# Nanobody mutants against a Rhodocyclales DUF695 domain-containing protein

Target sequence: MKLPIPRCLIHWFGALLFFAWVPVCQAQTQSALGPWLILERNLNEQPEIVSVIRDLPSKDIQQRFPVLLKIMWGYEALPNGLPTERDLILARKLYSGLDSLVGEQGIHAMTRTGGGGRTMYYYVKEAGTLNKGIRAFFDAYPPISVKVVASKDPSWQRVREMLSAIKR

Starting nanobody (VHH), numbered sequentially like the target: DVQLQESGGGLVQAGGSLRLSCAASGSSFRSGMVGWWRQAPGKEREFVARIWPIDGIYLADSVKGRFTISIDSAENTLALQMNRLKPEDTAVYYCFAIIKGFYWGQGTQVTVSS

Predicted starting complex, target first:
Amino acid sequence: MKLPIPRCLIHWFGALLFFAWVPVCQAQTQSALGPWLILERNLNEQPEIVSVIRDLPSKDIQQRFPVLLKIMWGYEALPNGLPTERDLILARKLYSGLDSLVGEQGIHAMTRTGGGGRTMYYYVKEAGTLNKGIRAFFDAYPPISVKVVASKDPSWQRVREMLSAIKR
Amino acid sequence: DVQLQESGGGLVQAGGSLRLSCAASGSSFRSGMVGWWRQAPGKEREFVARIWPIDGIYLADSVKGRFTISIDSAENTLALQMNRLKPEDTAVYYCFAIIKGFYWGQGTQVTVSS
């Protein structure tokens, strides 16, 4: 059984954006954060799709999840660097698995897709055991090479920067 | 909170069969990705097989055709049936689950003598 899906209606989607974002609505309902913004940017003269929470959570929530965990991997890309439909179907499964793995240890706040690569941004309580689980997860779904980077970001500055850039 | 316990390991001659089981408490195996890894002495941990309801069954190439993975819903156990065992299959076998978190078992030793 699924919870009501948050609104997936986003301004300025190309045709690919309609295809790209239907698969991720299920994973995003677990964050208790919404609504989400989904938009296209120009990065190095190619499109980049950004999905980011519109509103930061309360300071209490931010303080509970002070570690930014970036999970990055590549996909088979169209000439413009965006994913094929097959890779979008795969990505939906990967989002679901990663959300399940992270569970109550974190919140998915942003995803960037473009240039043949995808980065998911989770704010987590701790990165230690999550790193091992993420590598094990991607090993169980080869051939996907994953890079995992953790850094302290107690004020959720990476999300604040993206939201500020969007509003300019 | 999920706890995993492997059983069924042991010593077996090459060409033989062995069945591993993993019992879970705290959650249902059907609700997540569940499977097996193994680690031979002095080697990196190696993926063996997994079941994921939204994606199905996936086995590593080294065990395809020889190993079968299944879930018994009534007993909430994960099984790995290992046939035509080879000395190269000698390892500690770990059950894992991704069910609102990531969990490993303690491991069970499988030794295949030539």

All structures and effects on binding described here were computed, and none was tested by experiment.

## W52Q

Trp52, in the binder's CDR2, lay against the target's Lys93, Gly97, Phe137 and Tyr141. The binder bearing W52Q was predicted to underperform the starting design, which remained the current lead. The mutant could not be placed reliably on the target. Glutamine probably lacked the broad, flat surface needed to cover this partly aromatic patch.

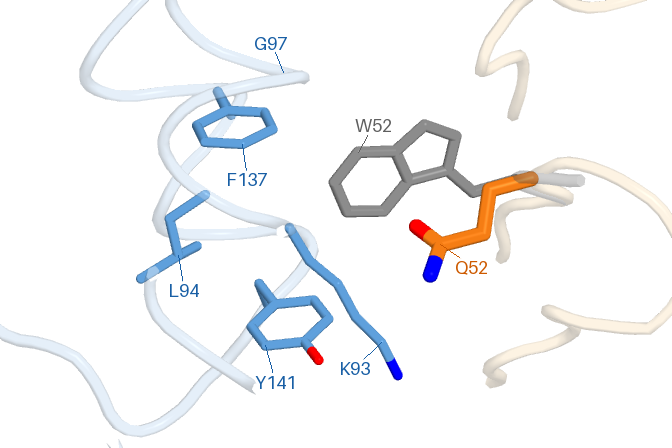
W52Q overlaid on the earlier pose near target Lys93, Gly97, Phe137 and Tyr141, with the old side chain gray, the new one orange and target residues blue. In every panel, a dashed line is a polar contact in that particular model; only those that persist from model to model count as bonds in the text.

## D55S

Asp55 in CDR2 formed a salt bridge with target Lys93 and a hydrogen bond with Tyr141, nestling against both. The D55S mutant was expected to bind much less avidly than the current lead. Its position on the target was uncertain. Serine is short and neutral, so losing the charge pair with Lys93 was a likely cause.

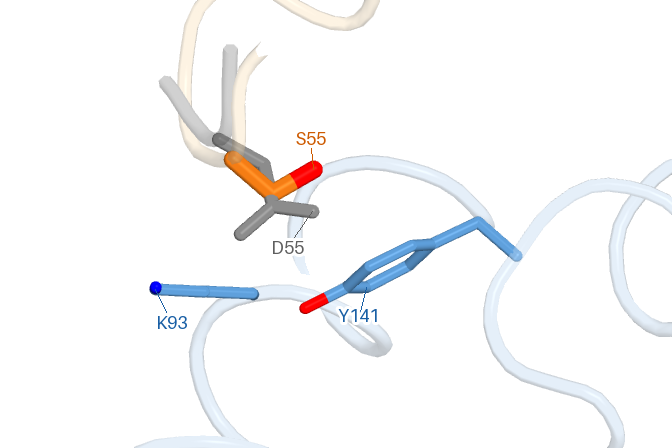
D55S beside target Lys93 and Tyr141.

## I54F

Ile54, also in CDR2, touched only Lys93 on the target. I54F gave a worse predicted binder than the current lead. No dependable binding mode emerged, though the larger, rigid ring may have fitted poorly beside the lysine that Trp52 and Asp55 also engaged.

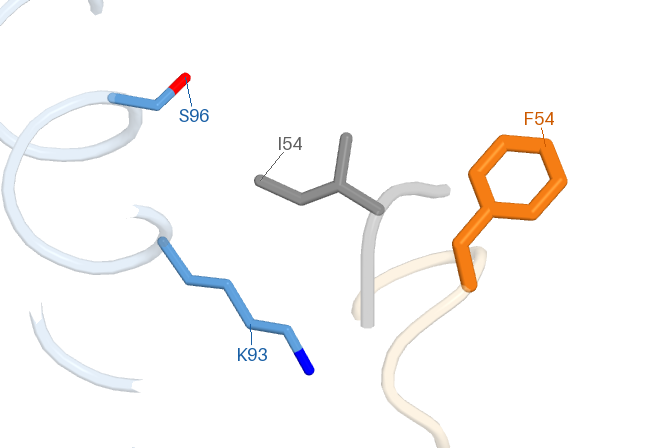
I54F near target Lys93 and Ser96.

## I57T

The CDR2 residue Ile57 had no consistent contact with the target. The binder bearing I57T outperformed the current lead in the predictions and replaced it.

Thr57 also stayed clear of the target, but other contacts shifted. Binder Met33 gained target Ala140, Phe96 reached Ala136, and Phe102 left Ala136 and picked up Leu101, while Trp37 lost its close fit with Asp139. The benefit was presumably indirect, and the contacts did not reveal its cause.

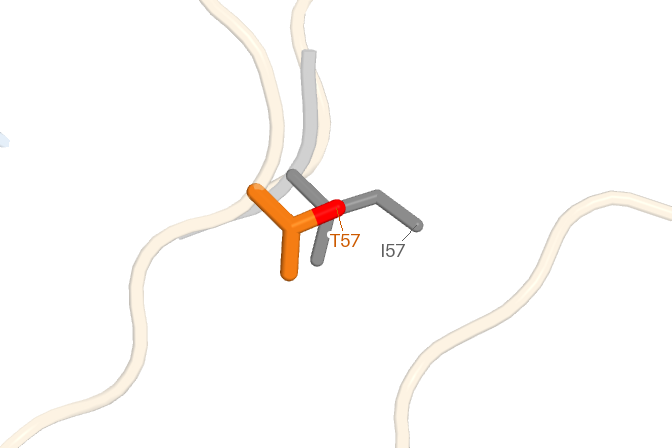
I57T, with no target residue near enough to be drawn.

## M33F+F102N

Met33 in CDR1 rested on target Phe137 and Ala140, and Phe102 in CDR3 spanned Leu101, Thr129, Leu130 and Gly133. The M33F+F102N mutant was expected to bind more avidly than the current lead, and both mutations were carried forward with I57T.

Phe33 kept the methionine's partners, whereas Asn102 retained only Leu101 and Gly133. Binder Phe96 gained Gly133, and framework Arg45 came close to the target's like-charged Lys132. An aromatic ring may have suited Phe137, or less bulk at 102 may have let CDR3 settle, but neither mutation could be credited alone.

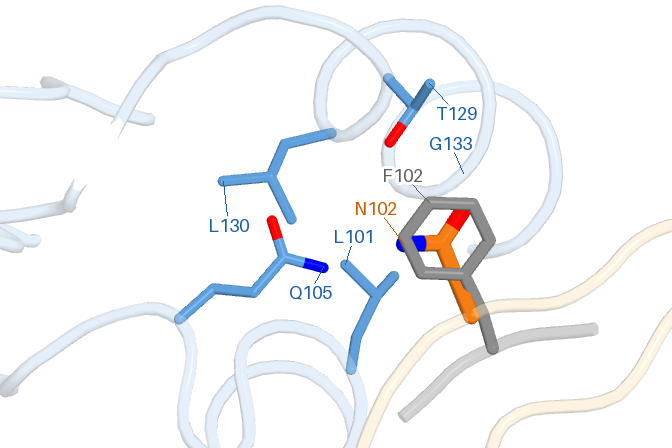
F102N near target Leu101, Thr129, Leu130 and Gly133.

## I98Y

Ile98 in CDR3 sat among the target's Ser100, Leu101 and Phe137. I98Y produced a far worse binder than the current lead, according to the prediction. The modeled complex was too uncertain to assign contacts. Tyrosine's long ring and hydroxyl were probably hard to accommodate in this largely nonpolar spot on the target's helices.

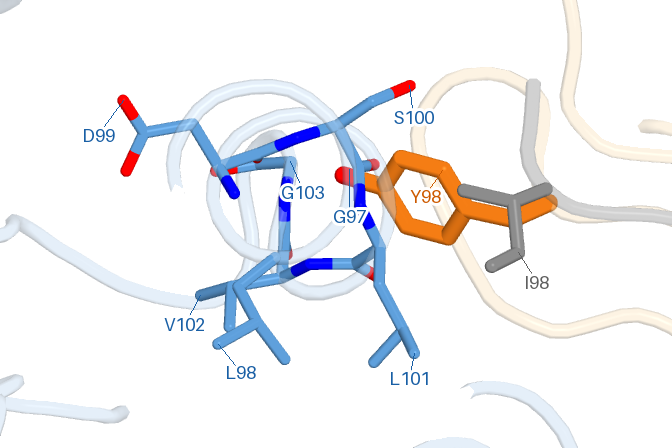
I98Y superimposed on the earlier pose, near target Gly97, Ser100 and Leu101.

## D55N

Binder Asp55 still held its salt bridge to target Lys93 and its hydrogen bond to Tyr141. The binder bearing D55N was predicted to fall well short of the current lead, and it found no trustworthy placement. Asparagine is nearly the same size as aspartate and can hydrogen-bond, but is uncharged. Together with D55S, this pointed to the negative charge as the important feature.

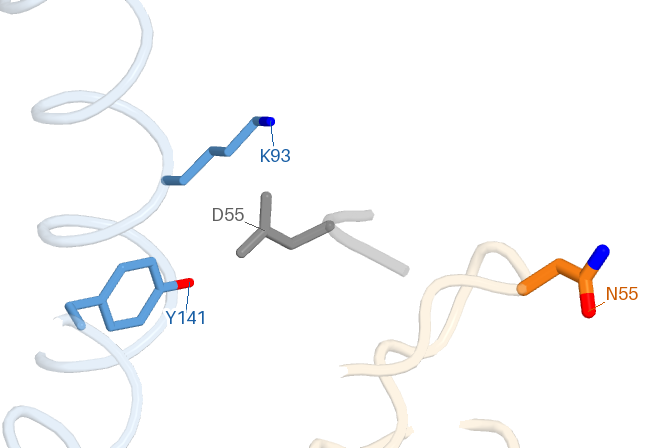
D55N overlaid on the earlier pose beside target Lys93 and Tyr141.

## I98E+I99M

In CDR3, Ile98 contacted target Ser100, Leu101 and Phe137, while Ile99 only grazed Ser100. The I98E+I99M mutant was expected to bind far less avidly than the current lead. How it would sit on the target was unresolved. Placing a carboxylate against leucine and phenylalanine would plausibly be costly, although the effect of I99M could not be separated out.

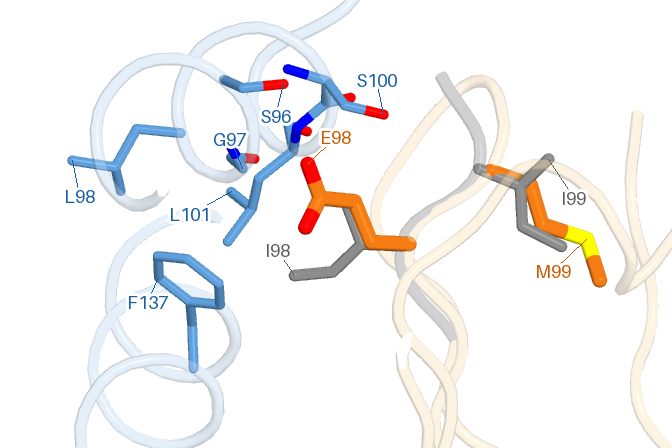
I98E+I99M superimposed on the earlier pose, near target Ser100, Leu101 and Phe137.

## N102A

Asn102 in CDR3 lay against target Leu101 and Gly133. N102A yielded a better predicted binder, which became the current lead and also carried M33F and I57T.

Ala102 touched only Leu101, and framework Trp37 regained close contact with target Asp139. A small nonpolar methyl group probably suited the leucine better than an amide, which sheds water at a cost when buried. More contacts at this position evidently did not mean better predicted binding.

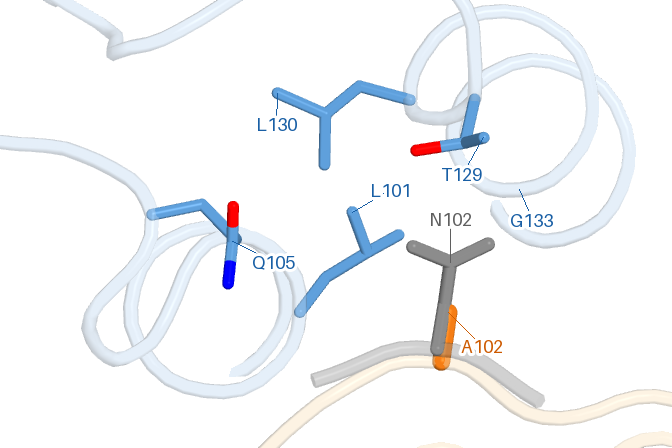
N102A near target Leu101, Thr129, Leu130 and Gly133.

## I98M

Binder Ile98 remained in contact with target Ser100, Leu101 and Phe137. The binder bearing I98M underperformed the current lead by a wide margin in the predictions.

Met98 kept Leu101 and Phe137 but traded Ser100 for Gly97. Binder Arg50 gained a hydrogen bond to the backbone of target Ala140, while Trp37 lost one to Asp139. Since methionine is also hydrophobic, the result suggested that isoleucine's compact, branched shape mattered, consistent with the tyrosine and glutamate mutants.

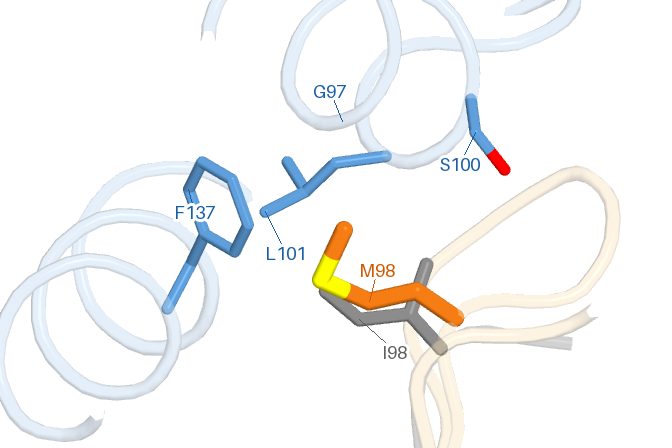
I98M among target Gly97, Ser100, Leu101 and Phe137.

## F96S+K100H

Phe96 in CDR3 covered target Gly133 and Ala136, and Lys100 in the same loop only brushed the target's Ser100. The F96S+K100H mutant was expected to bind much less avidly than the current lead, and its docking was unreliable. Glycine and alanine leave a flat stretch of helix that a ring can cover and a serine cannot. F96S was therefore the likelier cause, though neither mutation was tried alone.

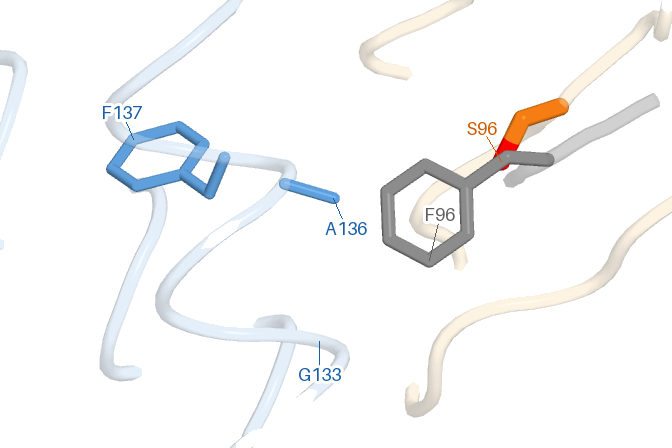
F96S near target Gly133, Ala136 and Phe137.

## D55E

Asp55 in CDR2 bridged target Lys93 and Tyr141, pairing with the first and hydrogen-bonding to the second. D55E gave a worse predicted binder than the current lead, though the drop was smaller than those for serine and asparagine.

Glu55 preserved the salt bridge and still touched Tyr141, but lost the hydrogen bond and the snug fit against Lys93. Keeping the charge probably limited the damage, while the extra methylene seemed to prevent the carboxylate from serving both partners.

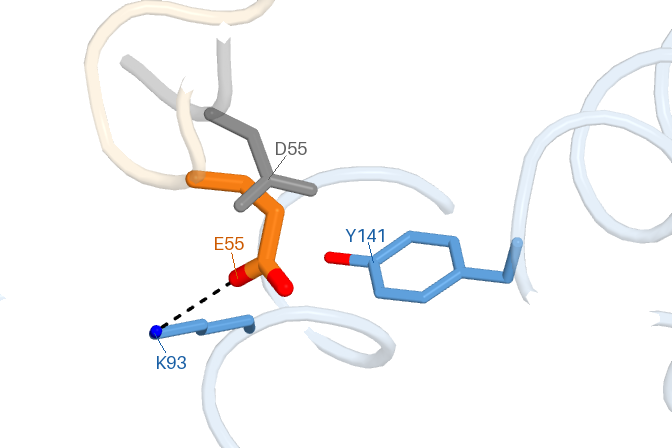
D55E beside target Lys93 and Tyr141.

## G101H

Gly101 in CDR3 formed a hydrogen bond from its backbone to that of target Ser100. The binder bearing G101H was predicted to perform far below the current lead.

His101 touched and hydrogen-bonded to target Gln105, but the backbone bond was gone, as was the hydrogen bond between binder Trp37 and target Asp139. Glycine probably allowed a close approach or a loop conformation that histidine could not match, and the new contact apparently did not compensate.

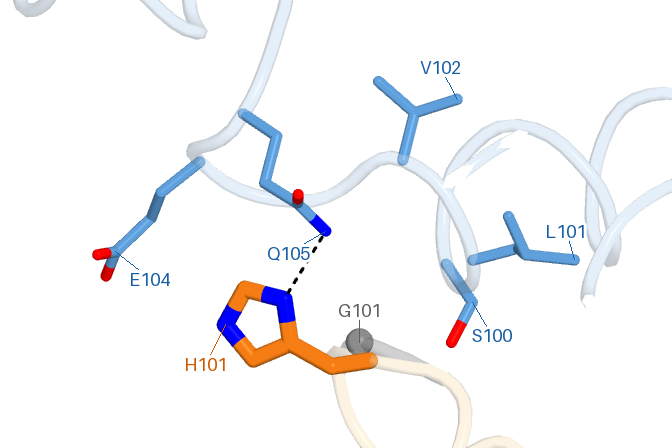
G101H near target Ser100, Leu101, Glu104 and Gln105.

## F33I+G101S

Phe33 in CDR1 leaned on target Phe137 and Ala140, while Gly101 in CDR3 supplied the backbone hydrogen bond to Ser100. The F33I+G101S mutant was expected to bind far less avidly than the current lead. No convincing arrangement of the complex was found. Isoleucine may have reached Phe137 poorly, or even serine may have been too large at 101, but the pair did not distinguish these explanations.

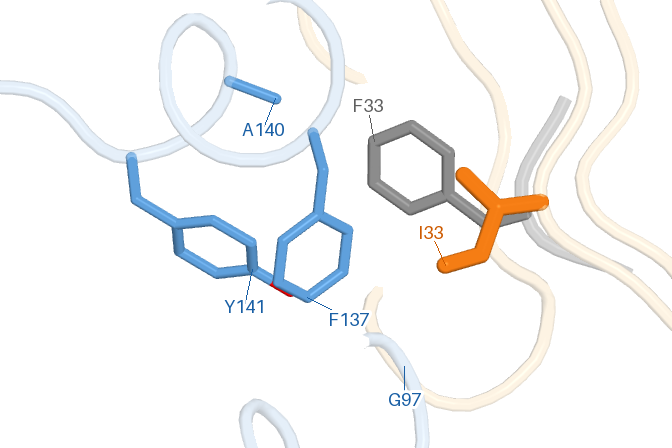
F33I near target Gly97, Phe137, Ala140 and Tyr141.

## D55Y+G101W

Binder Asp55 engaged target Lys93 and Tyr141, and binder Gly101 was hydrogen-bonded to the backbone of Ser100. D55Y+G101W made for a much worse predicted binder than the current lead, with no well-defined orientation on the target. The mutations removed the negative charge at 55 and added bulk at 101. Earlier single mutants suggested that either could have been enough.

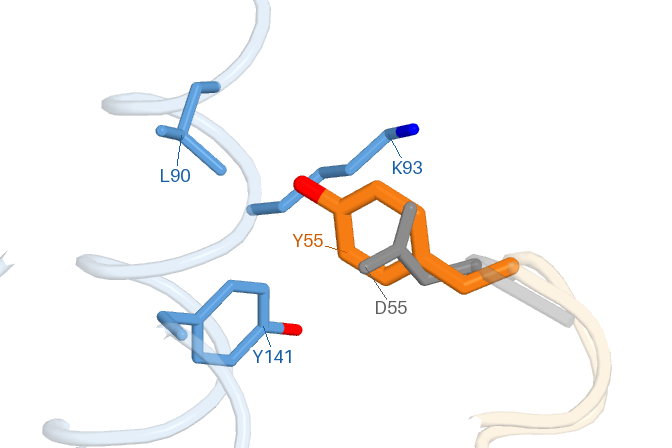
D55Y overlaid on the earlier pose near target Leu90, Lys93 and Tyr141.

## The final design and what the target favors

The best design carried M33F+I57T+F102A, with the alanine reached by way of asparagine. It was predicted to bind far better than the starting nanobody, and its interface was modeled with confidence.

Final sequence: DVQLQESGGGLVQAGGSLRLSCAASGSSFRSGFVGWWRQAPGKEREFVARIWPIDGTYLADSVKGRFTISIDSAENTLALQMNRLKPEDTAVYYCFAIIKGAYWGQGTQVTVSS

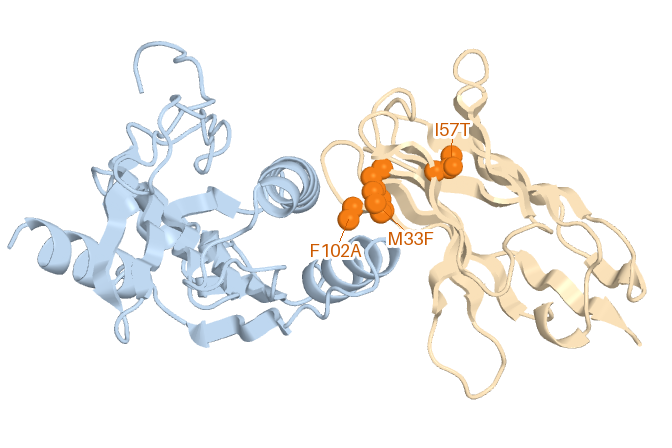
The whole final complex, with the target pale blue, the binder pale orange and side chains that differ from the start as orange spheres.

The predictions favored nonpolar cover for a mostly helical target surface, supported by a few well-placed polar bonds. In CDR2, they preferred a broad aromatic, Trp52, across the target's Lys93, Gly97, Phe137 and Tyr141, and a short acid, Asp55, to engage both Lys93 and Tyr141. Isoleucine fared better than phenylalanine at 54, and threonine better than isoleucine at 57, away from the target.

In CDR3, they favored compact, branched Ile98 against target Leu101 and Phe137, Gly101 for the backbone bond to Ser100, and small, nonpolar Ala102 beside Leu101. The binder's Phe33 on target Phe137 and Ala140, and its Phe96 over Gly133 and Ala136, also appeared useful, although both positions were changed only in double mutants. Framework Trp37, Phe47 and Trp104, with CDR2 Arg50 and Tyr58, covered the target from Ala136 to Pro142 but were never mutated. Binder Arg45 remained near target Lys132, a possible repulsion that went untested.

The changes to avoid, on these predictions, were shrinking Trp52 to a polar residue, adding bulk at 54, neutralizing or lengthening Asp55, putting a longer or charged side chain at 98, and replacing Gly101.